# A minibinder against a bacterial SiaC family protein

We start with a 69-residue minibinder that lays its first and third helices against a bacterial SiaC family regulatory phosphoprotein domain-containing protein. Every structure and every effect on binding here is a computational prediction, not a measurement.

The target: METIIREDTPKTPFVRLDGEKGFVEIKGRSIPENSVDFYKPLIDWIDQYAKSPQENTVINIQLEYFNTSSSKCILDIFKKLELLHKKGHKVQVNWYYEEDDEDMFEAGEDYQSIINLPFKMIEMEE

The starting binder: NQQERDEREDFKVYKKIRKKIVSAYKKGETEKYDALLEEVDNADFPDNDFGKFDKYMLKMIILKKRAAQ

In silico complex, binder last:
Amino acid sequence: METIIREDTPKTPFVRLDGEKGFVEIKGRSIPENSVDFYKPLIDWIDQYAKSPQENTVINIQLEYFNTSSSKCILDIFKKLELLHKKGHKVQVNWYYEEDDEDMFEAGEDYQSIINLPFKMIEMEE
Amino acid sequence: NQQERDEREDFKVYKKIRKKIVSAYKKGETEKYDALLEEVDNADFPDNDFGKFDKYMLKMIILKKRAAQ
């Protein structure tokens, strides 16, 4: 399965999709003009990955900011990974937030409330 | 930026109700969840995709927290 790396821009996050390691990383800012178009390749990749997933899958979310349309796409990603977890594959969500970023912390808690996946809430130092 | 400003106004309504949900959950006040669901339906969210998504999120949070208690 092809590994995909997309470099960040001021409005779109860095993305790493590593099927061999079972590792997904989304890092930076997510305010794309068209969130559906931006996230579609990631969502399609996850659909393909889910056909032969690794026993352990880790997703790191390290966003400084994301808009509402991105938040819906992120929920869709979590729902797809929840299906893997329900089938018995281990999935771990690592949700990063900066110290004193109450809004990002609360966003992670809200996803954790809705999605039946293990979440680690990770405070970044700096 | 008009889109970012609209999301921030919607977010204020969201955070107000979210705070009530979290408080009810921490205190074990299970009798408040039905009223909170009604409050989400009656809240001043924009009639657009942003408001609809925020309503969905809050309703799901309430339902999941109720099921956990």

The binder's first helix brings Phe11, Tyr14, Lys15 and Arg18 to an acidic stretch of the target: Asp103, Glu106, Glu109 and Asp110. Its third helix is greasier. Phe50, Phe53 and Tyr56 cover the target from Thr68 to Lys79, while Met57, Met60, Ile61 and Lys64 gather around the target's Ile114.

Each candidate makes two substitutions in the binder and is compared with the reference, the best design so far.

## The two contact helices

We begin with arginine 18 to threonine and phenylalanine 53 to tryptophan. Arg18 forms salt bridges with the target's Glu106, Glu109 and Asp110, and Phe53 rests on its Ser71, Lys72 and Leu75. Put simply, the pair is predicted to make this binder stick much less tightly. No dependable pose emerges. Threonine lacks arginine's charge and reach, and tryptophan may be too bulky, so either could be responsible.

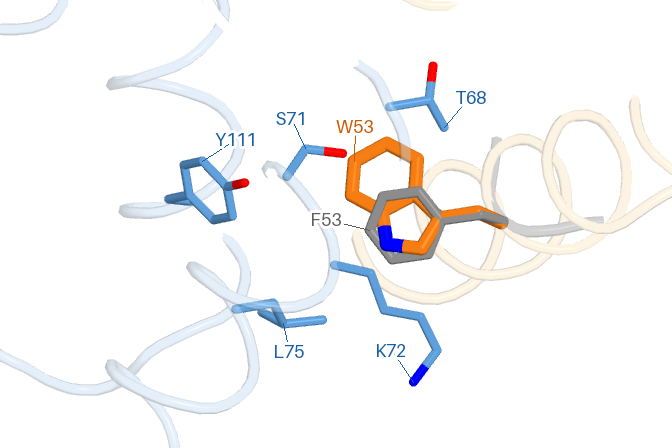
Phenylalanine 53 to tryptophan, overlaid on the reference pose near the target's Ser71, Lys72 and Leu75, with the old side chain gray, the new one orange and target residues blue. The close-ups each come from a single predicted structure, whose polar contacts are dashed; the description keeps to bonds found in a majority of the models.

Next come methionine 57 to isoleucine and lysine 65 to tyrosine. Met57 lies against the target's Tyr111 and Ile114, while Lys65 just grazes its Ser113. Predicted binding drops. Ile57 keeps Ile114 but misses Tyr111, Tyr65 of the binder still only grazes Ser113, and the binder's Lys64 slips off that serine. A shorter, branched side chain may not reach as methionine does.

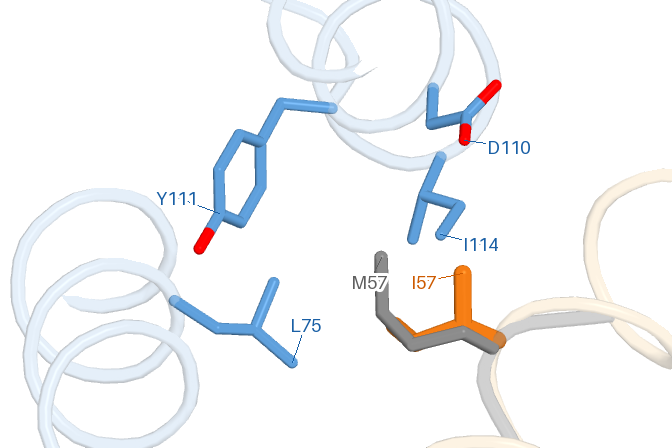
Methionine 57 to isoleucine, beside the target's Tyr111 and Ile114.

Now take aspartate 10 to asparagine and lysine 65 to phenylalanine. Asp10 has no lasting contact with the target, and Lys65 skims its Ser113. The pair likely favors complex formation, and this candidate becomes the reference, carrying both substitutions forward. Neither new residue gains a contact, but the binder's Lys15 adds a salt bridge to the target's Glu106, while Lys64 leaves Ser113. Removing a negative charge near an acidic surface may help, though we cannot divide the credit.

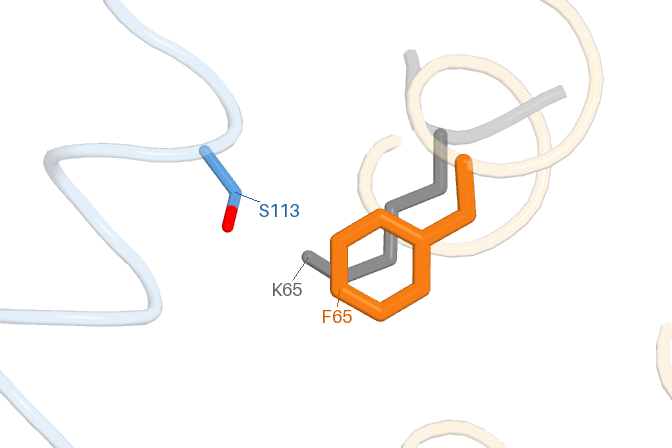
Lysine 65 to phenylalanine, beside the target's Ser113.

## The acidic patch and the hydrophobic surface

We try arginine 18 to glutamine with methionine 57 to asparagine. Arg18 pairs with the target's acids and hydrogen-bonds to the backbone of Glu106, and Met57 covers the target's Tyr111 and Ile114. The binder is predicted to hold on far less tightly, and it has no settled pose. Plausibly both halves suffer, since one loses a charge and the other gets a polar group on a greasy surface.

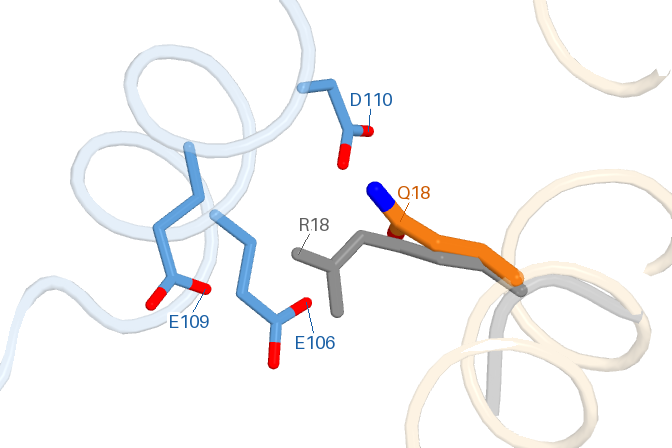
Arginine 18 to glutamine, overlaid on the reference pose with the target's Glu106, Glu109 and Asp110.

Suppose we pair arginine 18 to glutamine with phenylalanine 53 to valine, changing the partner of those acids and the ring on the target's Ser71, Lys72 and Leu75. Computed binding falls steeply, and the binder cannot be placed reliably. Glutamine cannot make salt bridges, and valine probably covers too little of the ring's footprint.

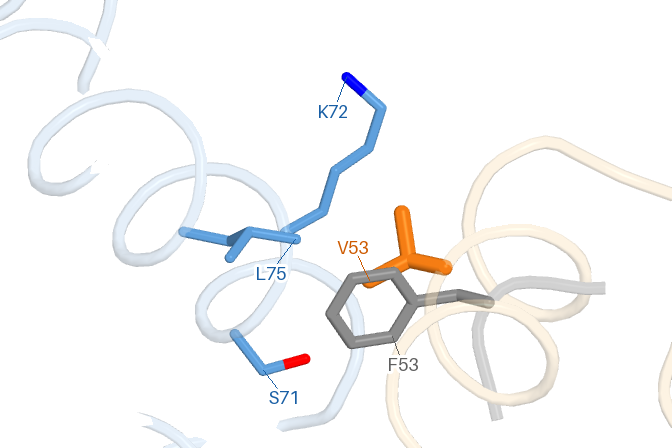
Phenylalanine 53 to valine, with the target's Ser71, Lys72 and Leu75.

Here are two charge reversals, glutamate 7 to arginine and lysine 64 to glutamate. Glu7 brushes the target's Asn67 and Thr68, and Lys64 leans on its Ile114. Together they likely disfavor complex formation strongly. Arg7 now brushes the target's Tyr65 instead, and Glu64 of the binder still meets Ile114. These small contact changes do not explain so large an effect, although added negative charge may suit this acidic target poorly.

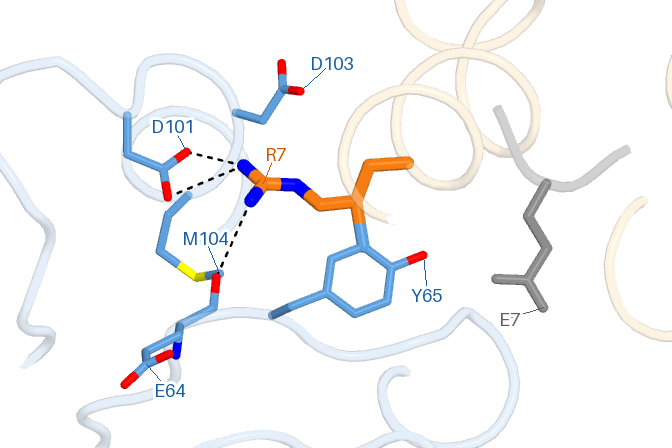
Glutamate 7 to arginine, with the reference binder overlaid on the new pose near the target's Tyr65, Asp101 and Asp103.

Consider phenylalanine 11 to aspartate and isoleucine 61 to valine. Phe11 sits against the target's Asp103, and Ile61 against its Asp110 and Ile114. Put simply, we expect this binder to stick much less tightly. Asp11 makes no stable contact, Val61 loses Ile114, and the binder's Lys15 loses Glu106, though Lys64 regains Ser113. Repulsion from Asp103 and thinner hydrophobic packing could both contribute.

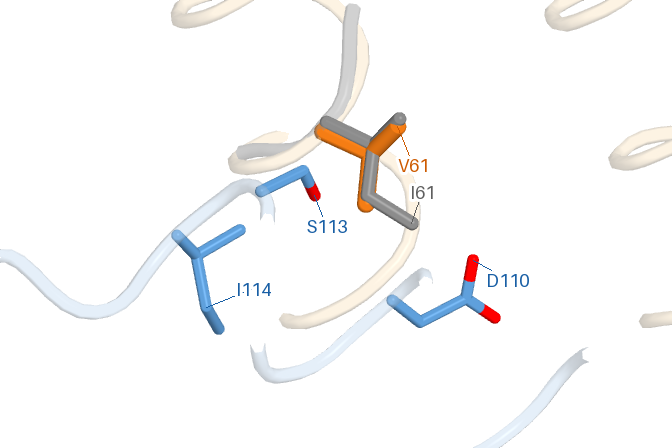
Isoleucine 61 to valine, with the target's Asp110, Ser113 and Ile114.

Then come methionine 57 to phenylalanine and lysine 64 to phenylalanine. Both original residues touch the target's Ile114, and Met57 also reaches its Tyr111. Predicted binding drops sharply, with no trustworthy pose. The surface is hydrophobic, but rigid rings may not fit where flexible chains did.

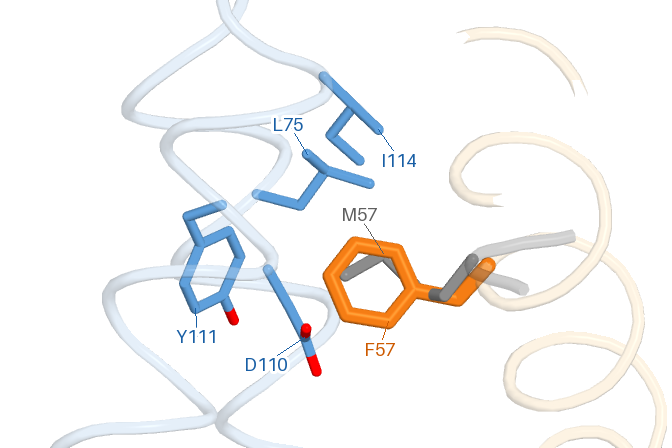
Methionine 57 to phenylalanine, among the target's Leu75, Tyr111 and Ile114.

## The aromatic side chains and their neighbors

We turn to phenylalanine 53 to glutamine and tyrosine 56 to glutamate. Both rings lie on the target's Leu75, with Phe53 also on Ser71 and Lys72, and Tyr56 hydrogen-bonded to Lys79. This pair likely weighs heavily against complex formation. Gln53 keeps Lys72 and Leu75 but loses Ser71, and Glu56 finds no regular partner, even with Lys79 nearby. Elsewhere the binder's Phe50 picks up Lys72, Arg18 loses its backbone hydrogen bond, and Lys64 leaves Ile114. Polar side chains seem a poor cover for the target's leucine.

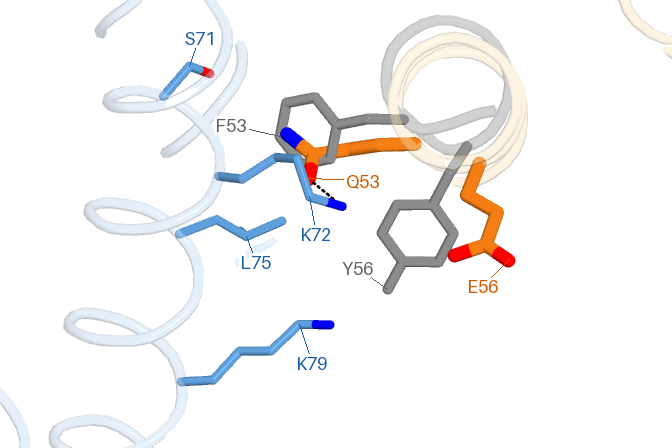
Phenylalanine 53 to glutamine and tyrosine 56 to glutamate, with the target's Ser71, Lys72, Leu75 and Lys79.

What about phenylalanine 11 to glutamine and phenylalanine 50 to methionine? Phe11 touches the target's Asp103, and in this reference Phe50 touches its Thr68 and Ser69. The binder is predicted to stick about as tightly as before, and the reference stays. Gln11 lets go of Asp103, Met50 keeps only Thr68, and the binder's Glu7 gains a hydrogen bond to Thr68. Neither ring appears essential, though the new bond may offset a loss.

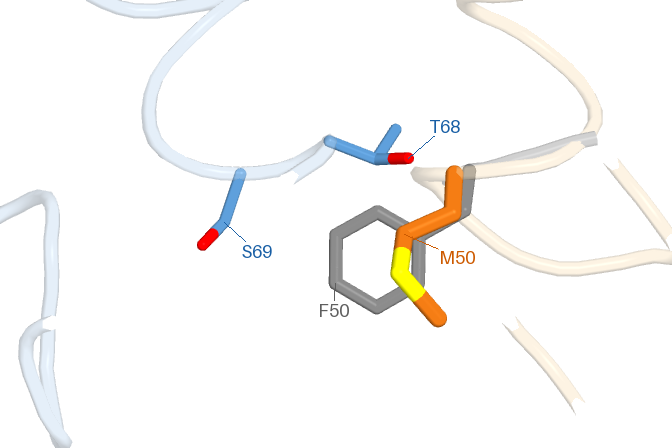
Phenylalanine 50 to methionine, beside the target's Thr68 and Ser69.

Next we have tyrosine 14 to serine and arginine 18 to histidine. Tyr14 hydrogen-bonds to the target's Asp110, one of Arg18's salt-bridge partners. Modelled binding plunges, and no convincing pose remains. Serine is probably too short to deliver its hydroxyl, and histidine is both shorter than arginine and mostly uncharged.

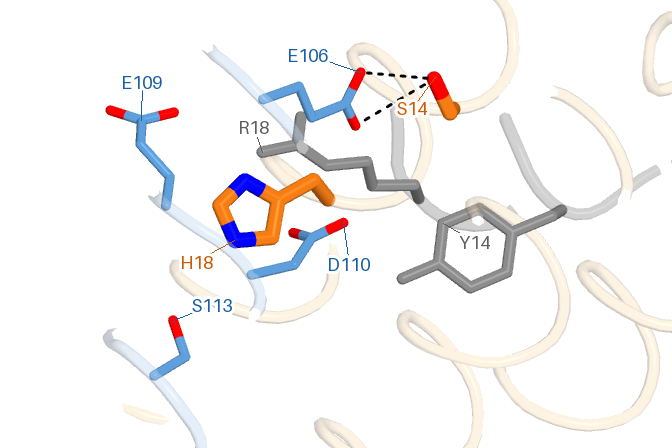
Tyrosine 14 to serine and arginine 18 to histidine, facing the target's Glu106, Glu109 and Asp110.

Now we make tyrosine 14 to phenylalanine and aspartate 54 to glutamine. Tyr14 has that hydrogen bond to the target's Asp110, while Asp54 hardly meets its Thr68. The pair likely disfavors complex formation. Phe14 only skims Asp110, and Gln54 has no consistent contact. The missing hydroxyl is the natural suspect, though it is not tested alone.

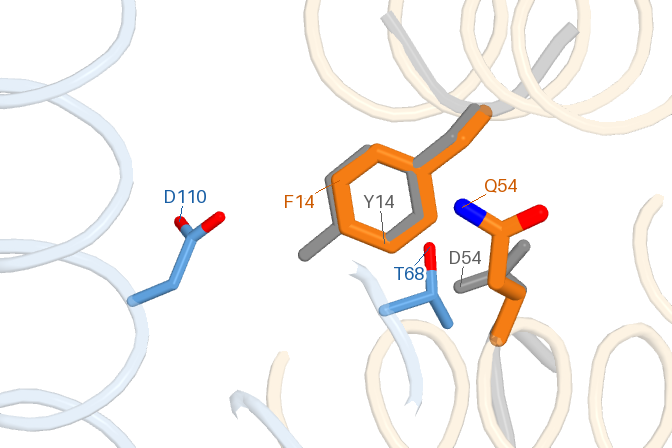
Tyrosine 14 to phenylalanine and aspartate 54 to glutamine, with the target's Asp110 and Thr68.

Take tyrosine 56 to asparagine with phenylalanine 65 to histidine. Tyr56 spans the target's Leu75 and Lys79, and Phe65 grazes its Ser113. In short, this binder is expected to stick less tightly. His65 grazes the same serine, but Asn56 loses both partners, which points to position 56 as the likelier cause.

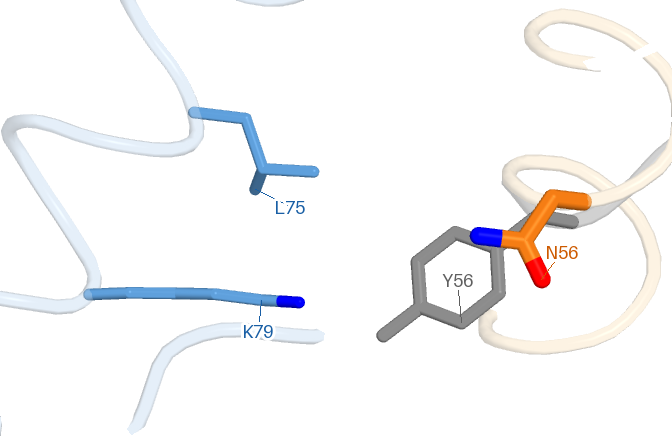
Tyrosine 56 to asparagine, with the target's Leu75 and Lys79.

## Around the target's Asp110 and Ile114

We move to arginine 18 to tyrosine and isoleucine 61 to arginine. Both original residues touch the target's Asp110, with Arg18 also bridging to the neighboring glutamates and Ile61 resting on Ile114. Predicted binding drops a long way, and the pose becomes uncertain. An arginine at 61 evidently does not replace the one at 18, and it may force a charge against the hydrophobic Ile114.

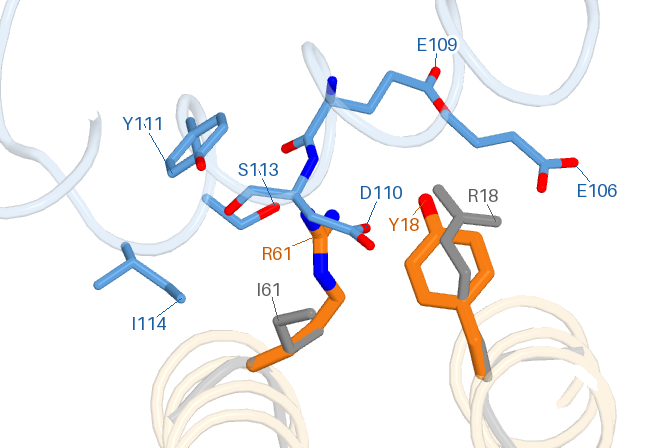
Arginine 18 to tyrosine and isoleucine 61 to arginine, overlaid on the reference pose near the target's Glu106, Glu109, Asp110 and Ile114.

Then we try aspartate 54 to histidine and lysine 64 to glutamine. Asp54 is in faint contact with the target's Thr68, and Lys64 lies on its Ile114. The pair likely leaves complex formation about unaffected, so we keep the reference. His54 still brushes Thr68, and Gln64 lightly meets Ser113 and Ile114. Position 64 apparently can do without a positive charge, at least in this pairing.

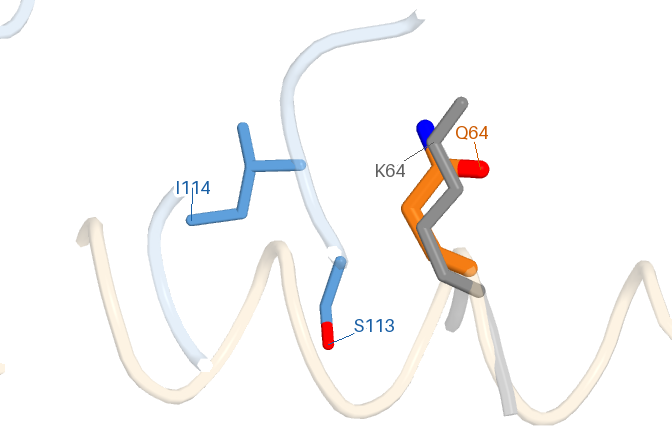
Lysine 64 to glutamine, beside the target's Ser113 and Ile114.

## The binder's loop and helices

Consider proline 46 to valine, in a loop, and alanine 68 to lysine, near the end of the third helix. Neither original residue keeps any contact with the target. Put simply, the pair is predicted to make the binder stick more tightly, and both substitutions pass into a new reference. Val46 and Lys68 also stay clear of the target, while the binder's Ile61 gains Ser113. The contacts explain little here, and a subtle shift of the helix or the extra positive charge may be at work.

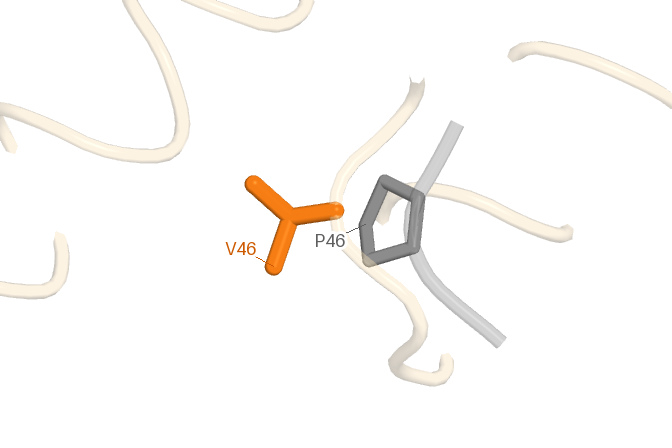
Proline 46 to valine, with no target residue close enough to be drawn.

From there we make glutamate 7 to valine and methionine 57 to tryptophan. Glu7 now rests on the target's Thr68 and hydrogen-bonds to its backbone, and Met57 remains on the target's Tyr111 and Ile114. Computed binding falls sharply, without a reliable pose. Valine's side chain cannot make that hydrogen bond, and tryptophan may crowd the space that methionine fits.

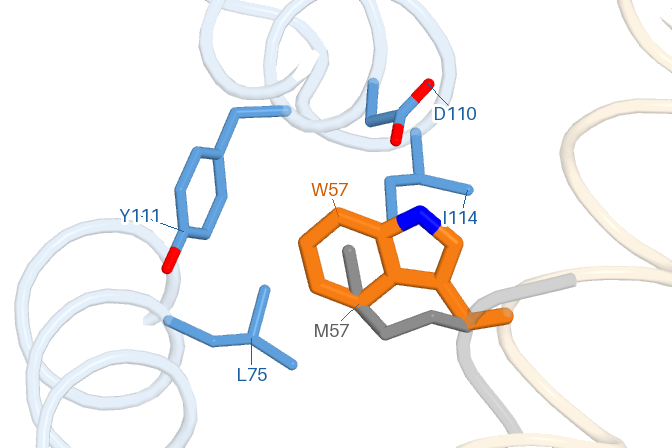
Methionine 57 to tryptophan, among the target's Leu75, Tyr111 and Ile114.

Next are glutamate 7 to threonine and arginine 18 to asparagine, changing the binder's links to the target's Thr68 and to its Glu106, Glu109 and Asp110. This likely disfavors complex formation severely. The binder finds no clear placement. Both replacements are polar, but they are probably too short, and asparagine offers the acids no charge.

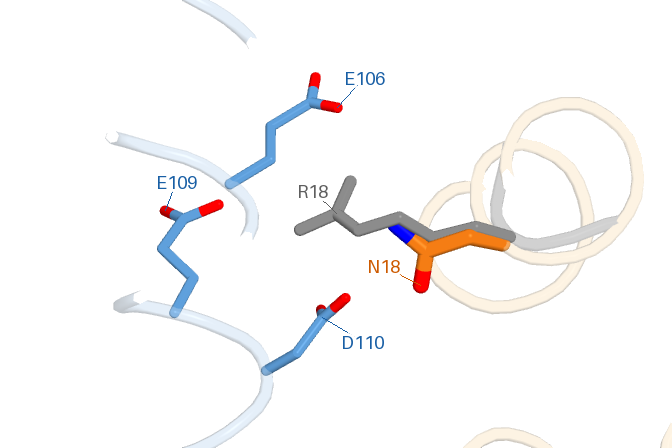
Arginine 18 to asparagine, overlaid on the reference pose with the target's Glu106, Glu109 and Asp110.

Now take arginine 18 to leucine and phenylalanine 50 to methionine. Arg18 sits among the target's acids, and Phe50 on its Thr68 and Ser69. We expect the binder to stick far less tightly, and again the pose is unresolved. Because Met50 was tolerated in an earlier pairing, suspicion falls on leucine, which cannot form salt bridges.

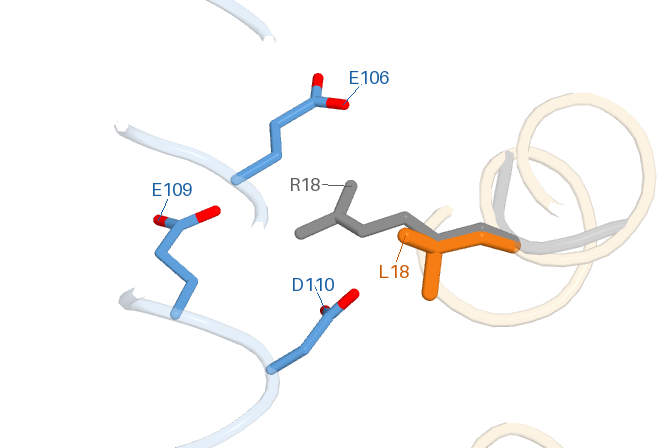
Arginine 18 to leucine, overlaid on the reference pose with the target's Glu106, Glu109 and Asp110.

## What this target wants

The best design carries four substitutions: aspartate 10 to asparagine, proline 46 to valine, lysine 65 to phenylalanine and alanine 68 to lysine. It is predicted to bind better than the start, with a confidently modelled interface, although none of the four makes a firm contact.

Its sequence: NQQERDERENFKVYKKIRKKIVSAYKKGETEKYDALLEEVDNADFVDNDFGKFDKYMLKMIILKFRAKQ

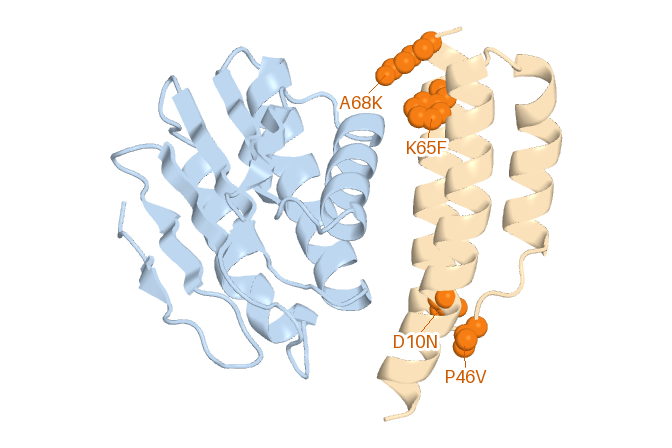
The whole final complex, with the target pale blue, the binder pale orange and the side chains that differ from the start as orange spheres.

On the first helix, the predictions favor a long, positive side chain facing the target's Glu106, Glu109 and Asp110. Every candidate that replaces the binder's Arg18 loses its pose, though each also carries a second substitution. Beside it, they favor the binder's Tyr14 offering a hydroxyl to Asp110, with Lys15 bridging to Asp103 and Glu106.

On the third helix, they favor hydrophobic side chains of matching size: Phe53 and Tyr56 over the target's Leu75, a flexible Met57 reaching its Tyr111, and Ile61 alongside Met60 on its Ile114. Binder positions 11, 50, 54 and 64 look more forgiving, but only for some replacements. The predictions argue against adding acids at 11 or 64, putting polar groups on the hydrophobic patch, and making 53 or 57 either bulkier or smaller.